Reshaping an antibody against a DUF6916 family protein

An antibody facing both acidic and oily side chains has two jobs: to bury the nonpolar surface, and to leave each carboxylate with water or a polar partner. The DUF6916 family protein from Tistrella mobilis posed this problem, with acidic loops lying beside hydrophobic strands. All structures and binding changes described here were computed, and none was measured in the lab.

Target sequence: MQPDTRTFAIPSASDFESALGTTFVVPGETPDAPIEILTLRRVERRKPSPPAFAEHFSLILRGSRTDVSIDPQMVLLEHETLGVLHLFMSPFGLTPEGLVRYQIVFA

Starting antibody Fv: VH: QVQLQESGPGLVKPSQTLSLTCSFSGFSSSSSYSGLGWIRQPSGKGLEWLAHIRFSGTTYYNPSLKSRLTISKDTSKNQVSLKITSVTAADTAVYFCARNAGLPFYFADWGQGTLVTVSS VL: DIQMTQSTSSLSASVGDRVTITCRASQDIGLAVSWYQQKPGKAVKLLIYYLDRLRSGVPSRFSGSGSGTDYTLTISSLQQEDFATYFCLQFLRPPPTFGQGTKLEIK

The prefixes H: and L: mark the heavy and light chains, each numbered sequentially, and unprefixed residues belong to the target. Each mutant was built on the best design so far, called the parent sequence, and replaced it only if predicted to bind better.

When H:Y60F + H:A108V was introduced, predicted binding improved, and this mutant became the parent sequence. Position 60 in CDR-H2 only grazed Glu80 with either ring. In CDR-H3, valine kept alanine's contact with Pro31, perhaps covering the proline more fully. H:Tyr106 gained a hydrogen bond to Glu78, while H:Arg54 lost its salt bridge to Glu80.

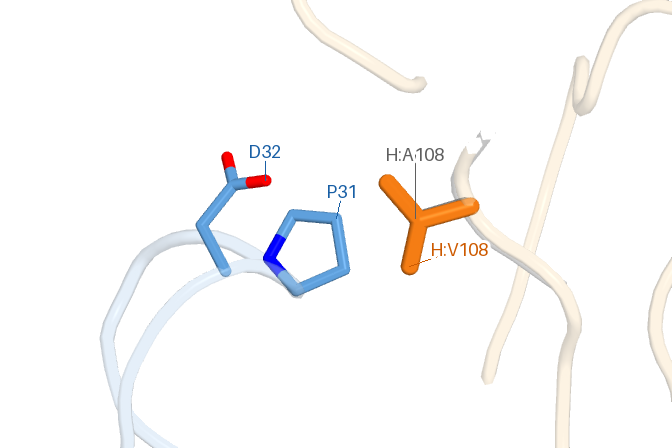
H:A108V beside Pro31 and Asp32, with the old side chain gray, the new one orange and target residues blue. Only one of the repeated predictions is pictured each time, with dashes for its possible hydrogen bonds; the text counts only contacts that most of the models share.

For L:D28G + L:R55K + L:F91L, the predicted binding outlook was strongly negative. Position 28 in CDR-L1 remained peripheral, and lysine in CDR-L2 lost arginine's faint contact with Pro31 and Asp32. In CDR-L3, leucine hardly reached Val84, against which phenylalanine had packed, suggesting that the smaller side chain left a gap.

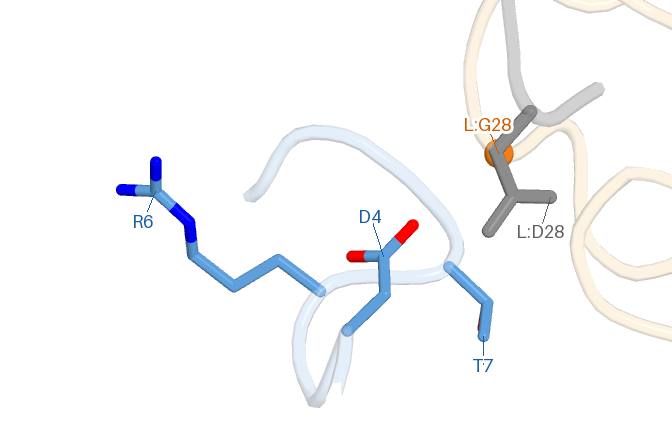
L:D28G near Asp4, Arg6 and Thr7.

The modelled interface after H:L103F + H:P104A was plausibly more stable, and both CDR-H3 swaps were carried forward. Phenylalanine kept leucine's contacts with Glu78, His79 and Glu80 and also reached Val25. Alanine packed against Glu78, where proline had made no lasting contact, and both positions formed backbone hydrogen bonds to that glutamate. Removing proline frees a backbone NH, which may have helped. The H:Arg54 salt bridge returned, although H:Phe105 lost its contacts.

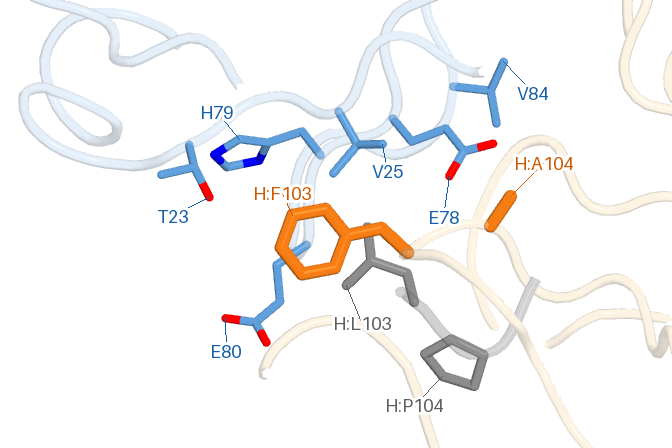
H:L103F + H:P104A with Val25, Glu78, His79 and Glu80.

The L:L31Y + L:Y49V + L:F91W mutant was predicted to bind much worse. Tyrosine in CDR-L1 traded leucine's contact with Leu76 for Phe8. Valine at framework position 49 still met Pro31 but could not replace tyrosine's hydrogen bond to the Glu29 backbone. Tryptophan stayed on Val84, while H:Arg99 lost its salt bridge to Asp32. The lost polar contacts may have outweighed the new packing.

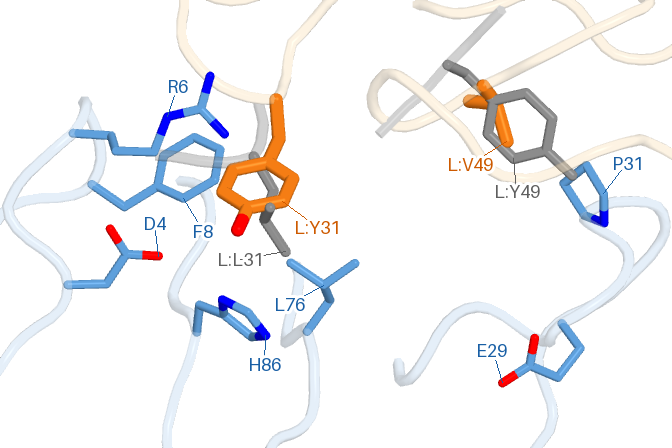
L:L31Y + L:Y49V with Phe8, Glu29, Pro31, Leu76 and His86.

Benchmarked against the parent sequence, H:Y33R + L:L92I + L:R93G ranked higher for predicted binding and took its place. Arginine in CDR-H1 lay against Val25 and Ile37, as tyrosine had. In CDR-L3, isoleucine kept Phe8 and the backbone hydrogen bond with Val84 but gave up packing on that valine, and position 93 stayed marginal. H:Phe103 reached Thr23, while the two CDR-H3 backbone bonds to Glu78 disappeared. These contacts did not clearly explain the gain.

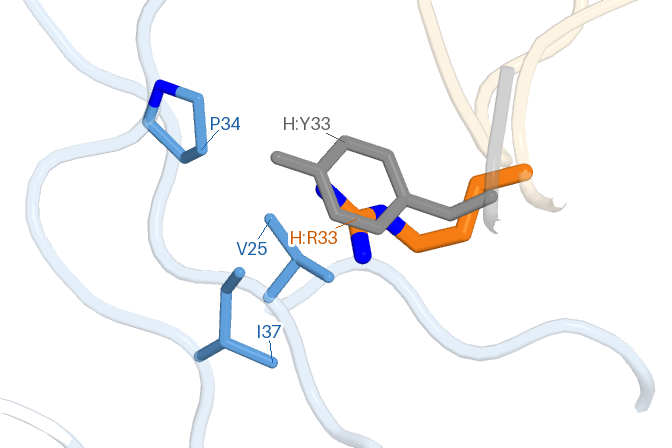
H:Y33R with Val25, Pro34 and Ile37.

Incorporating H:Y106S + L:I92L was expected to reduce affinity sharply. Serine in CDR-H3 made no stable contact, whereas tyrosine had rested on Pro31. Leucine kept isoleucine's interactions and added packing on Val84, so the missing aromatic ring seemed the likelier cause.

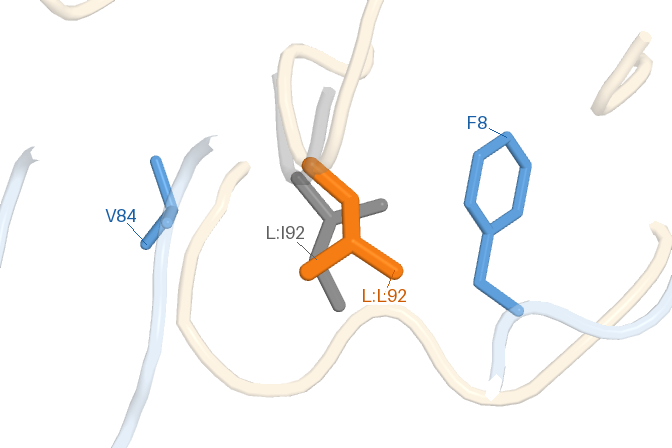
L:I92L with Phe8 and Val84.

When L:Y50Q + L:F91L + L:I92V was introduced, predicted binding weakened greatly. L:Tyr50 in CDR-L2 had packed against Pro27, Leu76, Glu78 and Val84 while hydrogen bonding to Glu78, and the other two positions had covered Val84 and Phe8. Shrinking all three probably removed too much nonpolar surface, but the mutant could not be placed reliably on the target, so its contacts were unknown.

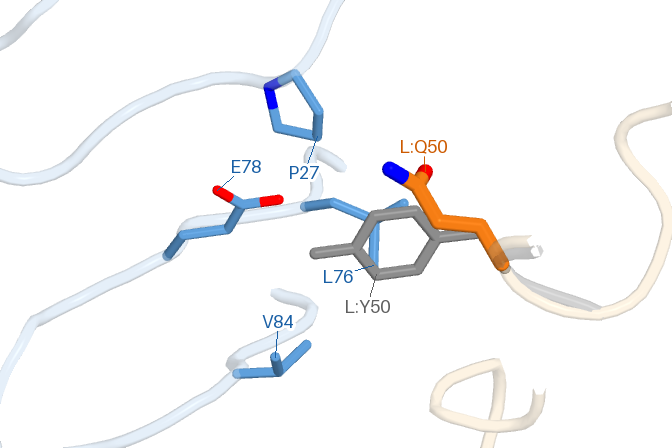
L:Y50Q, overlaid on the parent's pose, with Pro27, Leu76, Glu78 and Val84.

The predicted outlook for H:A101P + L:P95G was neutral, and the parent sequence stayed. Proline in CDR-H3 kept alanine's contact with Pro31 but lost Asp32, and position 95 in CDR-L3 had no stable contact either way. Both changes appeared tolerated, though opposing effects could have cancelled.

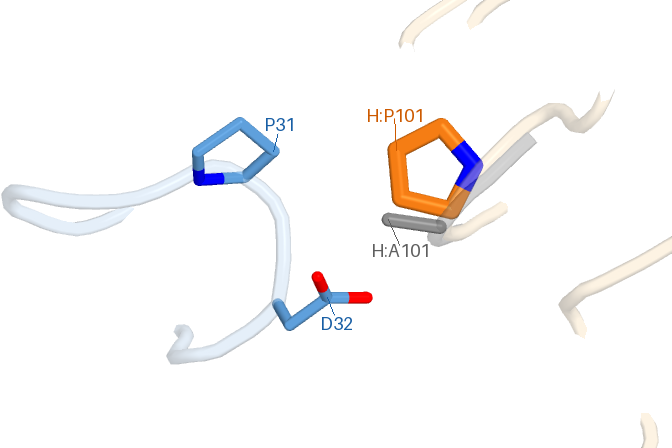
H:A101P with Pro31 and Asp32.

After H:Y106D + L:Y49F + L:F91L, the modelled interface was plausibly far less stable. Aspartate replaced a ring on Pro31 with a negative charge near Glu78, which should be repulsive. L:Phe49 packed on Thr30 and Pro31 but lacked the hydroxyl that had bonded to Glu29, and L:Leu91 again only brushed Val84. Any of the three could have contributed.

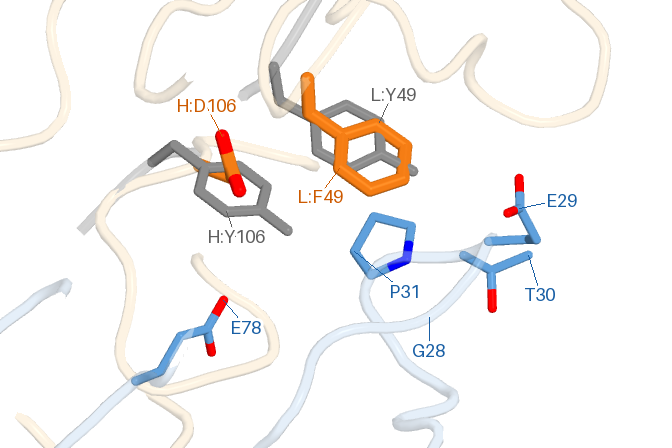
L:Y49F + H:Y106D with Glu29, Thr30, Pro31 and Glu78.

The H:F103S + L:R53V mutant probably bound much worse, according to the prediction. Serine retained Glu78 and His79 but lost Thr23, Val25 and Glu80. In CDR-L2, valine dropped arginine's hydrogen bond to the Gly28 backbone. Backbone bonds from CDR-H3 to Glu78 returned, apparently without compensating.

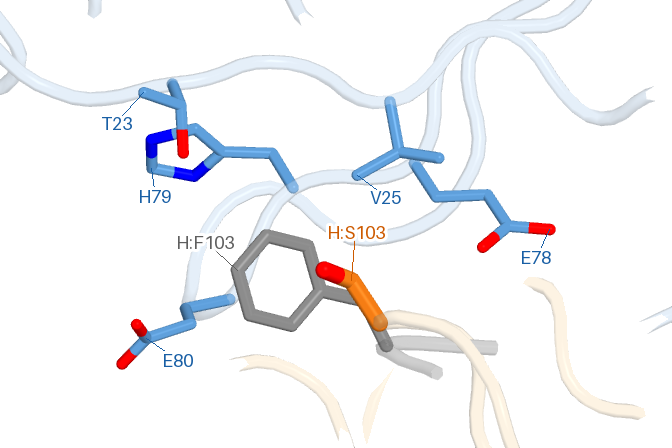
H:F103S with Thr23, Val25, Glu78, His79 and Glu80.

Compared with the parent sequence, H:R54V + H:F60I + L:L31A ranked lower for predicted binding. Valine in CDR-H2 could not maintain arginine's salt bridge to Glu80, and position 60 still only skimmed that residue. Alanine lost leucine's packing on Leu76 and His86. The lost charge pair and the lost hydrophobic cover were both plausible causes.

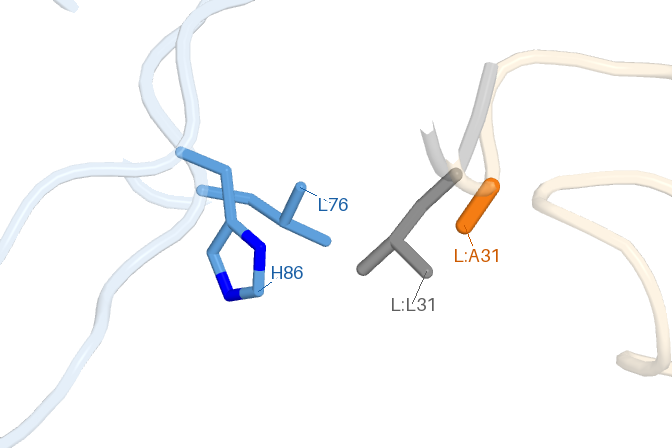
L:L31A with Leu76 and His86.

Incorporating H:A101S + L:Y50L was predicted to cut affinity substantially. Serine kept alanine's contacts and added a hydrogen bond to the Pro31 backbone. Leucine retained Pro27 and Leu76 but lost Val84 and all contact with Glu78. This suggested that tyrosine suited the spot by combining a broad nonpolar face with a hydroxyl for the carboxylate.

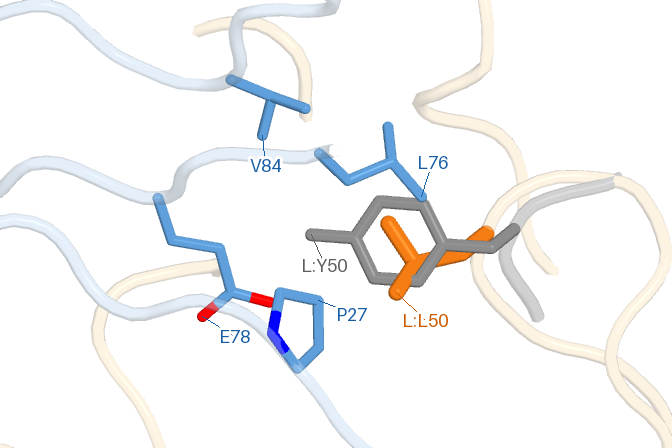
L:Y50L with Pro27, Leu76, Glu78 and Val84.

With H:V108Y + L:I92H introduced, computed binding fell steeply. Tyrosine met Pro31 as valine had, but H:Tyr106 lost its own contact there, possibly through crowding. The more polar histidine kept neither isoleucine's packing on Phe8 nor its backbone bond with Val84, which may have loosened CDR-L3.

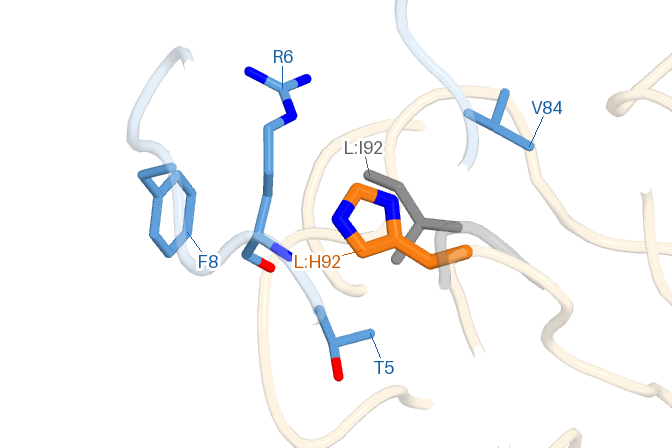
L:I92H with Phe8 and Val84.

H:R33W + H:A101H had a strongly negative predicted outlook. Tryptophan retained Ile37 but lost Val25. Histidine kept alanine's contacts and bonded to the Asp32 backbone, yet H:Tyr106 again came off Pro31. The added bulk may have disturbed neighboring packing.

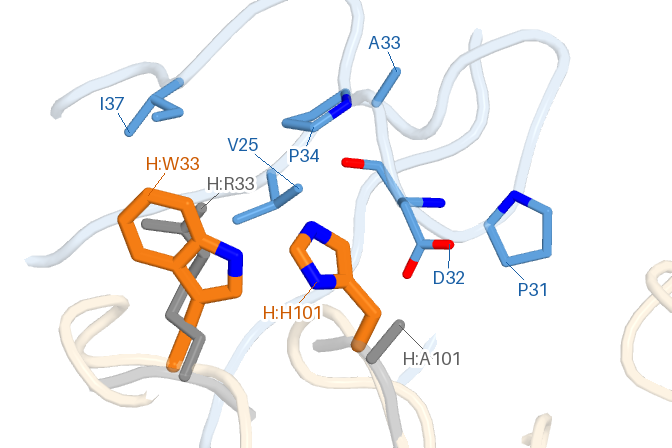
H:A101H + H:R33W with Val25, Pro31, Asp32 and Ile37.

The modelled interface after H:F60Y + H:F103D was plausibly less stable. The restored tyrosine bonded to the Glu80 backbone. Aspartate, like serine before it, gained a backbone bond to Glu78 but lost Thr23, Val25 and Glu80, and the H:Arg54 salt bridge disappeared. A short acidic side chain seemed a poor substitute for a ring beside two glutamates.

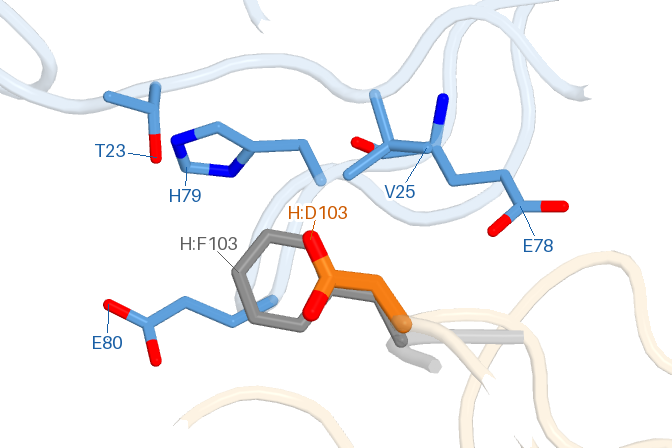
H:F103D with Thr23, Val25, Glu78, His79 and Glu80.

The H:Y106F + L:Y49E + L:R53S mutant was expected to bind far worse. Phenylalanine left Pro31 and only grazed Glu78, hinting that tyrosine's hydroxyl helped position the ring. The light-chain swaps removed the hydrogen bonds to the Glu29 and Gly28 backbones, and glutamate, scarcely touching Pro31, brought negative charge toward an already acidic loop.

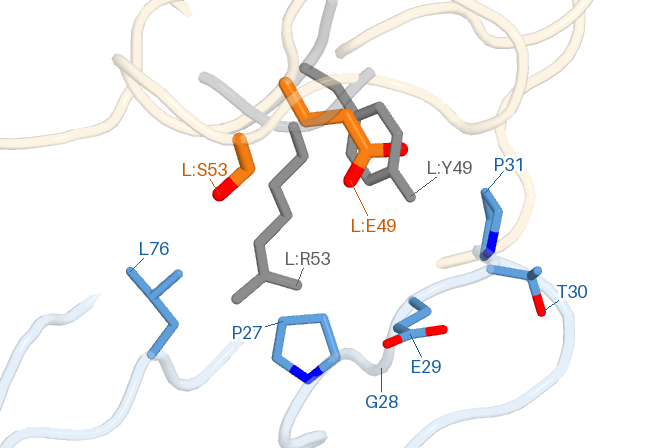
L:Y49E + L:R53S with Gly28, Glu29 and Pro31.

Set against the parent sequence, H:V108A + L:I92L ranked lower for predicted binding. Alanine lost valine's contact with Pro31, while leucine reproduced isoleucine's contacts with Phe8 and Val84. That pointed toward position 108, although neither reversion was tested alone.

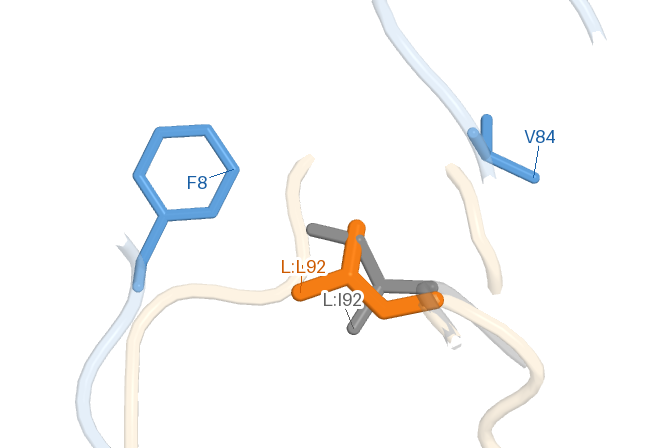
L:I92L beside Phe8 and Val84.

The best design overall therefore carried H:Y33R + H:Y60F + H:L103F + H:P104A + H:A108V + L:L92I + L:R93G. It had a confidently modelled interface and was predicted to bind far better than the starting antibody.

Final sequence: VH: QVQLQESGPGLVKPSQTLSLTCSFSGFSSSSSRSGLGWIRQPSGKGLEWLAHIRFSGTTFYNPSLKSRLTISKDTSKNQVSLKITSVTAADTAVYFCARNAGFAFYFVDWGQGTLVTVSS VL: DIQMTQSTSSLSASVGDRVTITCRASQDIGLAVSWYQQKPGKAVKLLIYYLDRLRSGVPSRFSGSGSGTDYTLTISSLQQEDFATYFCLQFIGPPPTFGQGTKLEIK

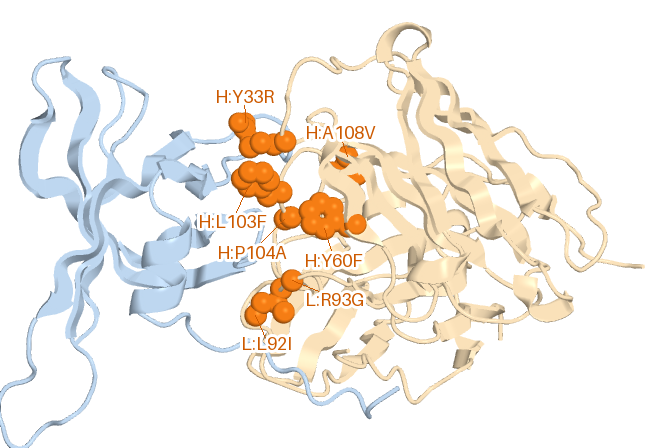
The final complex, with the target pale blue, the antibody pale orange and side chains changed from the start as orange spheres.

Because swaps always came in groups, preferences at single positions remained inferences. On the strands, the predictions favored broad aromatic cover: H:Phe103 reaching from Thr23 and Val25 to Glu80, L:Tyr50 spanning Leu76 and Val84 with its hydroxyl on Glu78, and L:Phe91 on Val84. Aliphatic L:Leu31 and L:Ile92 covered Leu76, His86 and Phe8, while H:Arg33 lay along Val25 and Ile37.

Around Pro31, they favored H:Tyr106, H:Val108 and a compact residue at H:101. Polar anchoring came from L:Tyr49 and L:Arg53 bonding to the loop backbone, and from H:Arg99 and H:Arg54 pairing with Asp32 and Glu80. They disfavored shrinking the contact aromatics, adding bulk beside Pro31, placing carboxylates near the target's acids, and trading broad packing for an extra hydrogen bond.